Substitutions in a nanobody designed against CheY

The target was the chemotaxis protein CheY from Desulfobacterales.

Target sequence: MKRILFVDDDKTAHPLLKAMFPDWQILSAYTGLEALEVLEKEYGLIVITDVHMPKMDGIKLLKAIREKHPMVQVIVLSATDQSQVLLEAYKAGANDFISKPFEREEVIEAINNTKRKIDRWEQAMGNLHEKKGKCW

Starting nanobody, numbered sequentially along the chain: QVQLQESGGGLVQAGGSLRLSCAASGSSIEDNVAGWYRQAPGKQREFVAISLQSRKNYAGSVKGRFTISRDNAKNTVYLQMNSLEPEDTAVYYCNVFKDDEHYWGQGTQVTVSA

Structure prediction before any mutation:
Amino acid sequence: MKRILFVDDDKTAHPLLKAMFPDWQILSAYTGLEALEVLEKEYGLIVITDVHMPKMDGIKLLKAIREKHPMVQVIVLSATDQSQVLLEAYKAGANDFISKPFEREEVIEAINNTKRKIDRWEQAMGNLHEKKGKCW
Amino acid sequence: QVQLQESGGGLVQAGGSLRLSCAASGSSIEDNVAGWYRQAPGKQREFVAISLQSRKNYAGSVKGRFTISRDNAKNTVYLQMNSLEPEDTAVYYCNVFKDDEHYWGQGTQVTVSA
Repeated sequence: MKRILFVDDDKTAHPLLKAMFPDWQILSAYTGLEALEVLEKEYGLIVITDVHMPKMDGIKLLKAIREKHPMVQVIVLSATDQSQVLLEAYKAGANDFISKPFEREEVIEAINNTKRKIDRWEQAMGNLHEKKGKCW
Repeated sequence: QVQLQESGGGLVQAGGSLRLSCAASGSSIEDNVAGWYRQAPGKQREFVAISLQSRKNYAGSVKGRFTISRDNAKNTVYLQMNSLEPEDTAVYYCNVFKDDEHYWGQGTQVTVSA
């Protein structure tokens, strides 16, 4: 079961995403601050965040996540004509992006690519722990 | 608390068309996401189409062939399926997302023969 934190101030985007993935657990946050509160209580979430939000935008949220929750994967939603914003997200450590308006197949692709990458890192870290225990 | 009843399924030759209907009762669905999913034997349930007001989204495999629509006066969601292929054979389920819950119909069988 995929566990997602969807962060977007557009209230209509949340039911659309949830309807696209009835078998996923999708938590909603409507601001960056609310998203950080959810991340303090919930584990195993991949974050999908809109970039343009009031008060705490998605870039500020991404930076805060990198400080407080460095293993949490963050996918940004960006309009296709916002290349400067997308570059800023890339530099801040976004794991992937999804173009707005989002489509089901693009969301699946971003989630699968992101999970494949983090699974490799987690496996490598687990293998290193096992090698240390056996080699000493 | 929404009850959904699908209809319009049946047997059709490849290249043919069908129109599925999903009548909702218990509550108005005008302001809710409504859509269609399908499940072939031995496969996982797969997304087909959803709509919210004027917004529509389709699975890539059906885009251009299927059209989702609504009649709010009848509290009903439709799926017009054109250029049907044998791979479209499945039980088709209506879904409404309301109050953070999914409501499902019982399904209607669509069979597309070669």

All structures and binding effects described here came from computation, and none was measured.

The first trial, D100A in the nanobody's CDR3, ranked worse than the starting design, which remained the template (the best design so far). Asp100 had formed a salt bridge with target Lys18, whereas the short, uncharged alanine made no lasting contact.

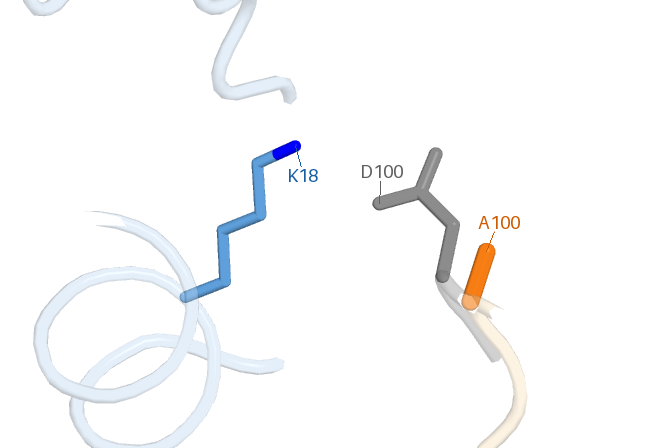
D100A is shown with target Lys18, the old side chain in gray, the new one in orange and the target in blue. Throughout, dashed lines are the polar contacts of just the one model drawn; the text follows the consensus of the predictions, so the two can differ.

The CDR2 pair I50L and R55N was predicted to be deleterious. Leu50 still lay against target Ala19 and Met20 and also reached Leu16. Asn55, however, lost everything the arginine had held on the target: a salt bridge to Asp10, a hydrogen bond to Thr12 and contact with Leu16. That loss probably outweighed any gain from the leucine.

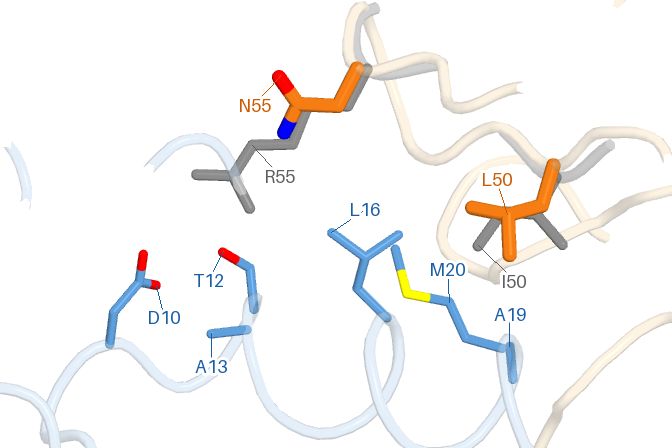
I50L and R55N are shown with target Asp10, Thr12, Leu16, Ala19 and Met20.

Combining F97W with D100V in CDR3 gave a design that ranked far worse. It could not be placed reliably on CheY, so its contacts were unknown. Valine could not replace the salt bridge to target Lys18, and tryptophan may have been too bulky where Phe97 had rested on target Pro15 and Lys18.

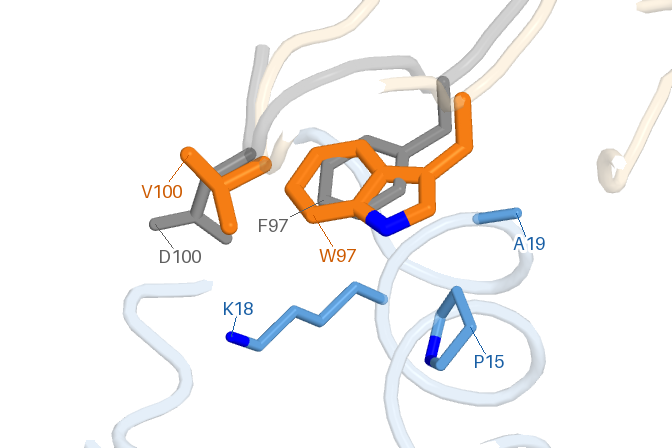
F97W and D100V appear beside target Pro15, Lys18 and Ala19.

L52F with D100E ranked better, and both entered the template. In CDR2, Leu52 had touched only target Leu16, while the broader phenylalanine also covered Thr12. Glu100 kept the salt bridge to target Lys18. Binder Arg55 traded its hydrogen bond to target Thr12 for one to the backbone of target Phe102, and binder Phe47 lost contact with target Met20. Wider coverage of the helix was a plausible cause, though the substitutions were not tested separately.

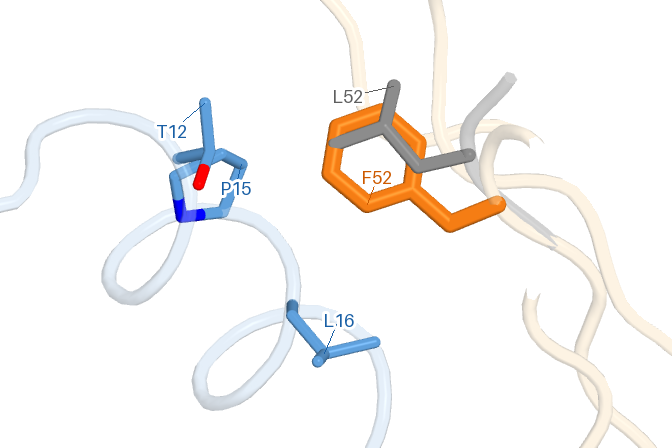
L52F is shown with target Thr12, Pro15 and Leu16.

F52W together with F97W was predicted to be strongly deleterious, and no trustworthy binding mode emerged. Between them, the two phenylalanines had covered target Thr12, Pro15, Leu16, Lys18 and Ala19. The larger indole rings may not have fitted against this helix.

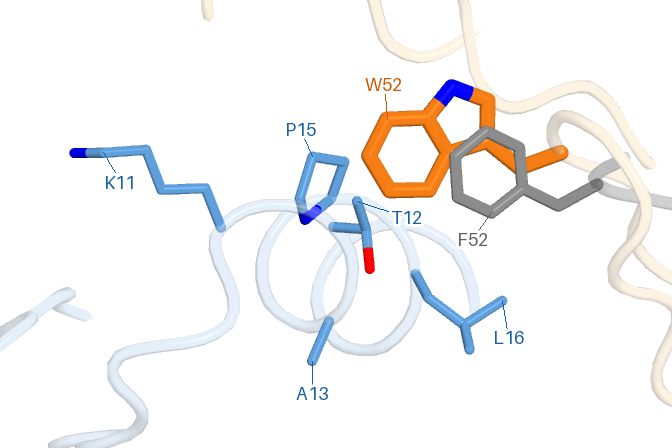
F52W appears with target Lys11, Thr12, Ala13, Pro15 and Leu16.

On its own, I50T ranked worse. Ile50 had sat against target Ala19 and Met20, but threonine made no persistent contact, and binder Arg55 lost its bond to the target Phe102 backbone. A smaller, more polar side chain seemed a poor match for this hydrophobic patch.

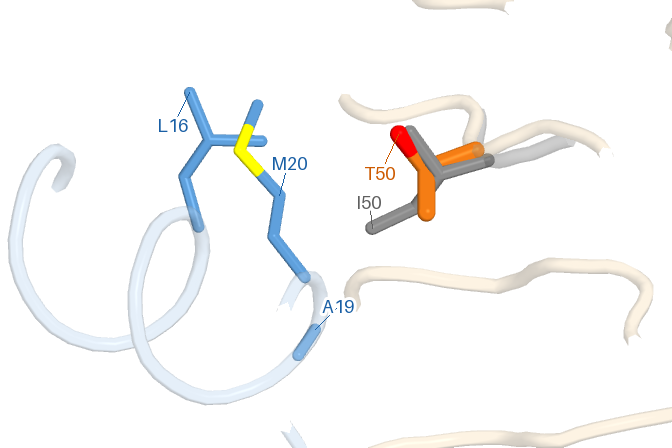
I50T is shown with target Leu16, Ala19 and Met20.

The next trial paired I50F with F52V and was predicted to be deleterious. Phe50 kept target Met20 but touched Arg104 in place of Ala19. Val52 lost target Thr12 and only grazed Leu16, and binder Val33 came away from target Pro15. A ring at position 50 apparently could not stand in for the one at 52.

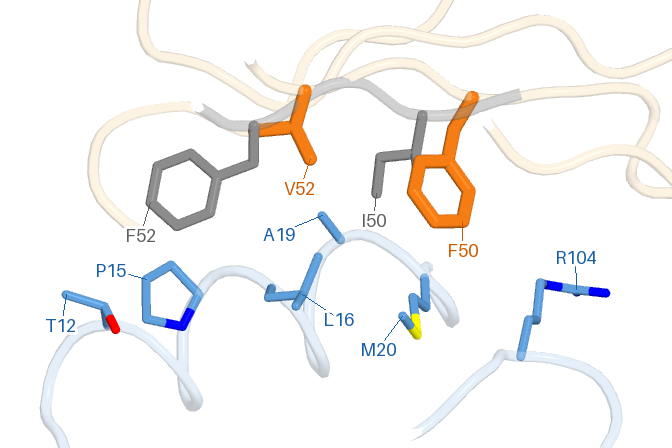
I50F and F52V are drawn with target Thr12, Pro15, Leu16, Ala19, Met20 and Arg104.

With F52L and H102Q, the design ranked far worse and could not be docked with confidence. In CDR3, His102 had hydrogen bonded to the backbone of target Lys18 while lying against Ala19 and Pro22. Since Leu52 had been compatible with the starting interface, suspicion fell mainly on the loss of histidine, whose flat ring can pack and hydrogen bond at once.

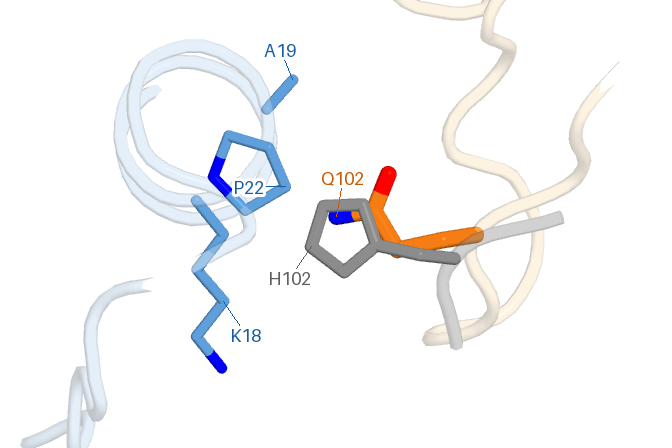
H102Q is shown with target Lys18, Ala19 and Pro22.

E100Q alone ranked worse. Glutamine is about the size of glutamate but uncharged, and the salt bridge to target Lys18 became an ordinary hydrogen bond. Packing also shifted around binder Ile50 and Phe52, and Arg55 lost its bond to the target backbone. Together with D100A, this suggested that the negative charge itself mattered.

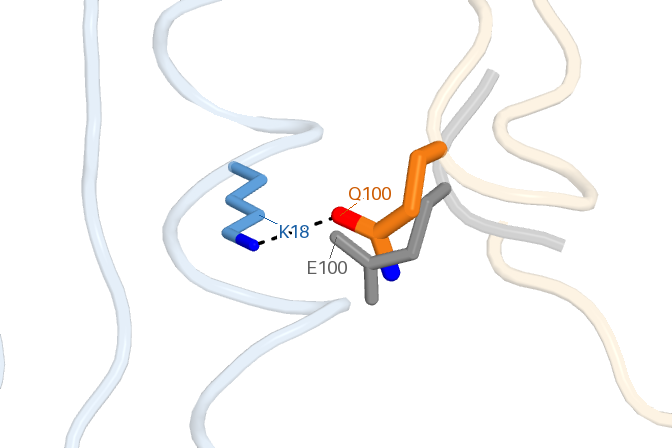
E100Q appears beside target Lys18.

N57D in CDR2 was predicted to be beneficial and was carried forward. The contacts did not explain this: Asn57 had hydrogen bonded to target Glu103, while Asp57 merely brushed target Met20. Attraction to the nearby target Arg104 was conceivable, but no salt bridge appeared.

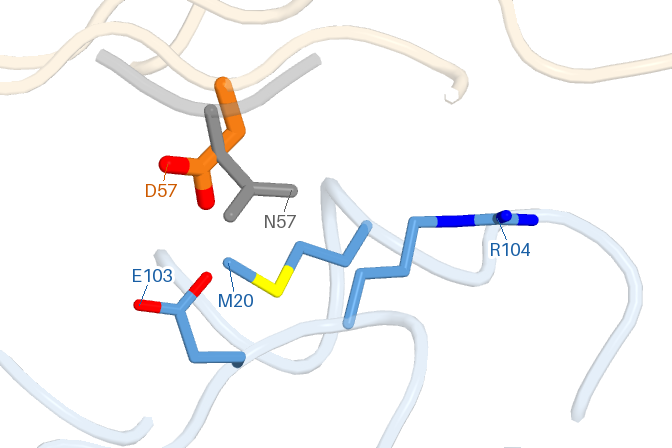
N57D is shown with target Met20, Glu103 and Arg104.

F52A plus F97E ranked far worse than the new template. Ala52 hardly reached target Leu16, where the ring had rested. Glu97 kept target Pro15 but lost Lys18 and Ala19. Removing both rings probably stripped away much of the hydrophobic contact, and the new acid formed no salt bridge with the lysine in return.

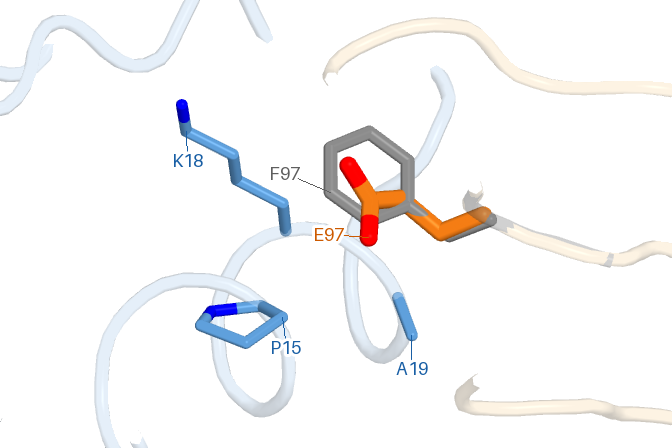
F97E is drawn with target Pro15, Lys18 and Ala19.

V33I in CDR1, combined with E100L, was predicted to be strongly deleterious and gave no dependable model of the complex. Leucine removed the charge that paired with target Lys18. Isoleucine may also have crowded target Pro15 and Ala19, where Val33 had fitted, but its share could not be separated.

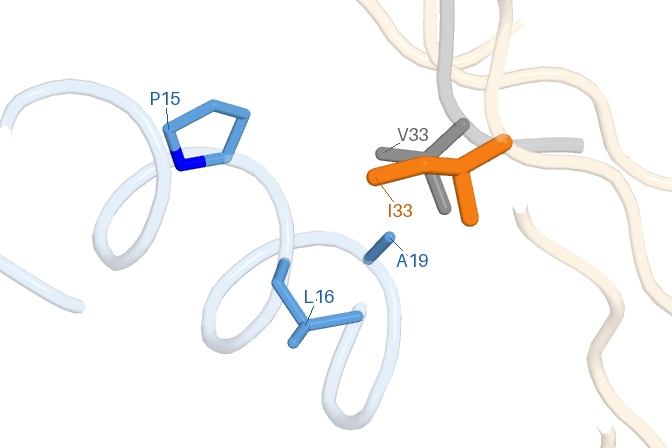
V33I is shown with target Pro15, Leu16 and Ala19.

The trial of R55H with F97Y ranked worse. Tyr97 preserved the phenylalanine's contacts with target Pro15, Lys18 and Ala19. His55 stayed on target Leu16 but lost the hydrogen bond to the Phe102 backbone. Binder Val33 gained contact with target Leu16, and binder Asp57 bonded to the target Arg104 backbone, but histidine's shorter reach or tyrosine's added hydroxyl presumably cost more.

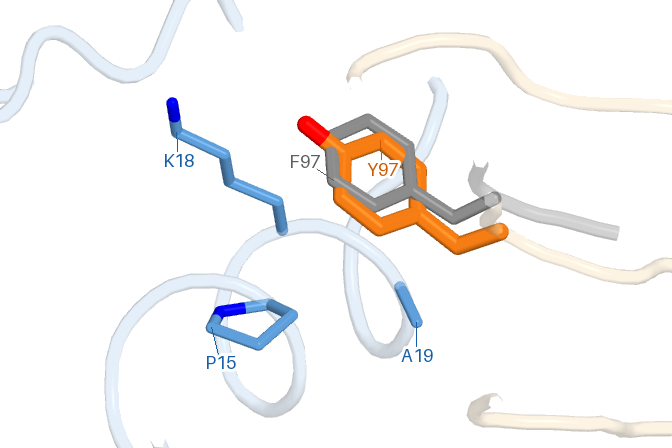
F97Y appears with target Pro15, Lys18 and Ala19.

V33P and Y58L together ranked better, and both joined the template. Pro33 touched target Pro15 and Ala19 just as valine had, and CDR2 position 58 made no regular contact before or after. The gain in contacts was a hydrogen bond from binder Asp57 to the target Arg104 backbone. Proline may have stiffened CDR1 in a useful shape, although neither substitution could be credited alone.

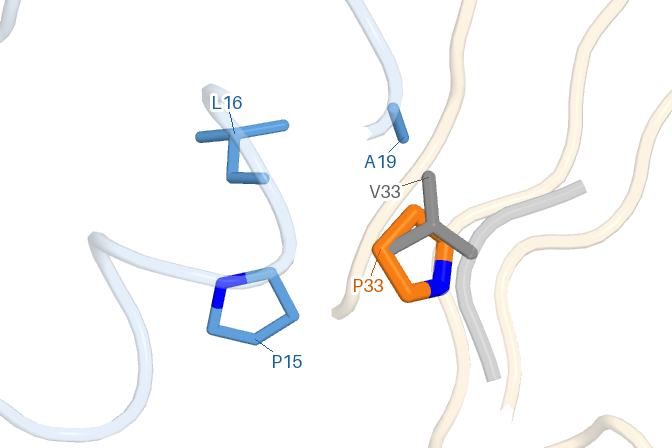
V33P is shown with target Pro15, Leu16 and Ala19.

L58T with E100D was predicted to be neutral, so the template was kept. Thr58 stayed clear of the target, and Asp100 held the salt bridge to target Lys18 without glutamate's additional packing against it. Charge appeared to matter more here than length.

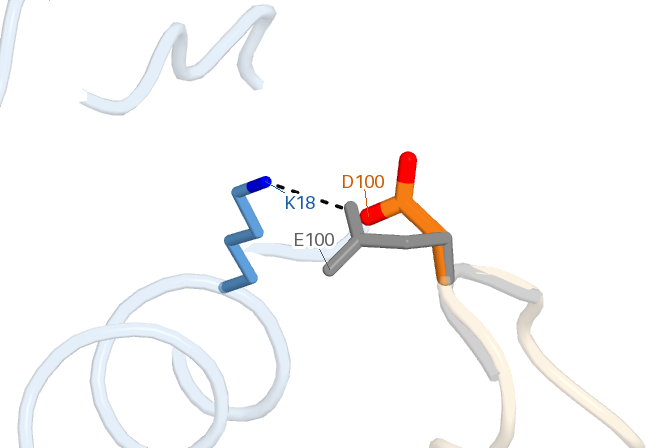
E100D is drawn beside target Lys18.

Pairing L58I with F97M made the design rank worse. Position 58 again had no stable contact, while Met97 kept target Lys18 and Ala19 but lost Pro15. Aromatic rings stack well on proline, so a flexible methionine was probably an incomplete replacement.

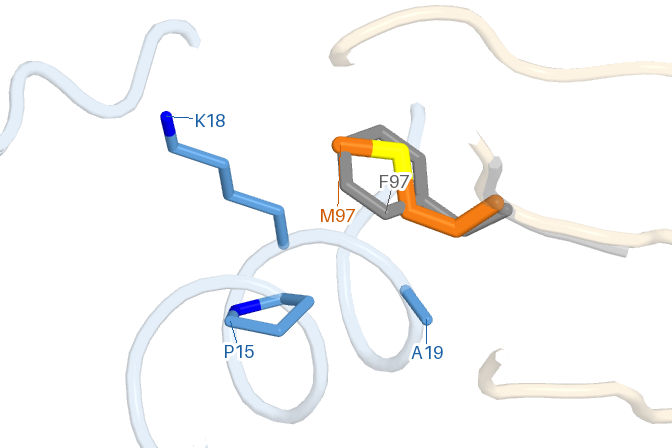
F97M is shown with target Pro15, Lys18 and Ala19.

I50R with R55E was predicted to be strongly deleterious, leaving the nanobody's placement uncertain. Arg50 put a charge where isoleucine had covered the nonpolar target Ala19 and Met20. Glu55 reversed the charge of a residue that had lain on target Leu16 and bonded to the Phe102 backbone, and it could not donate a hydrogen bond as arginine does. Either change could have been responsible.

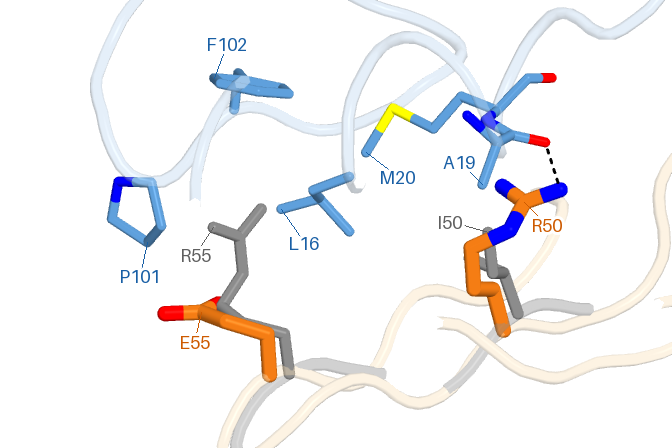
I50R and R55E appear with target Leu16, Ala19, Met20, Pro101 and Phe102.

The best design overall carried V33P, L52F, N57D, Y58L and D100E. It ranked far better than the start, and its interface was predicted with confidence.

Final sequence: QVQLQESGGGLVQAGGSLRLSCAASGSSIEDNPAGWYRQAPGKQREFVAISFQSRKDLAGSVKGRFTISRDNAKNTVYLQMNSLEPEDTAVYYCNVFKDEEHYWGQGTQVTVSA

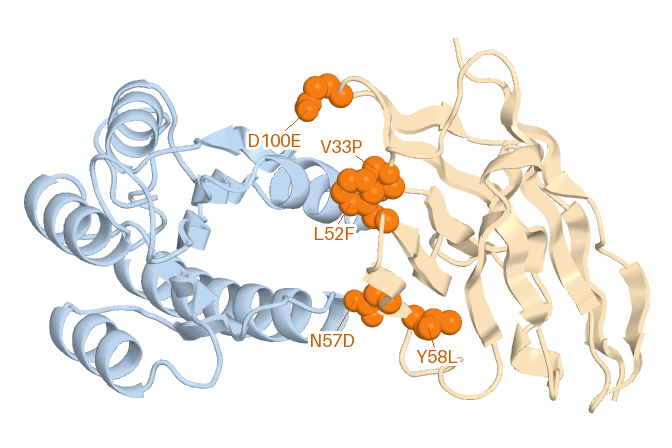
The whole final complex is shown with the target in pale blue, the binder in pale orange and the side chains that differ from the start as orange spheres.

Against this target, the predictions favored close-fitting nonpolar side chains over the helical surface from Thr12 to Met20. On the binder, that meant a compact residue such as proline at 33, isoleucine at 50, and phenylalanine at 52 and 97.

Around that core, they favored an acid at binder position 100 for target Lys18, with glutamate or aspartate both serving, and histidine at 102 for the same lysine's backbone. Binder Arg55 and Asp57 reached the target loop backbone at Phe102 and Arg104, while position 58 made no direct contact. The framework also took part, though it was never varied: binder Tyr37 and Trp104 lay against target Pro22, Arg45 paired with target Asp23, Phe47 rested on target Arg104, and the Gly60 backbone bonded to target Glu105.

The predictions argued against removing the charge at binder position 100 or placing a small polar residue at 50. Less directly, because these came only in pairs, they also disfavored tryptophan or nonaromatic residues at 52 and 97, a charge at 50, and replacing binder Arg55 or His102.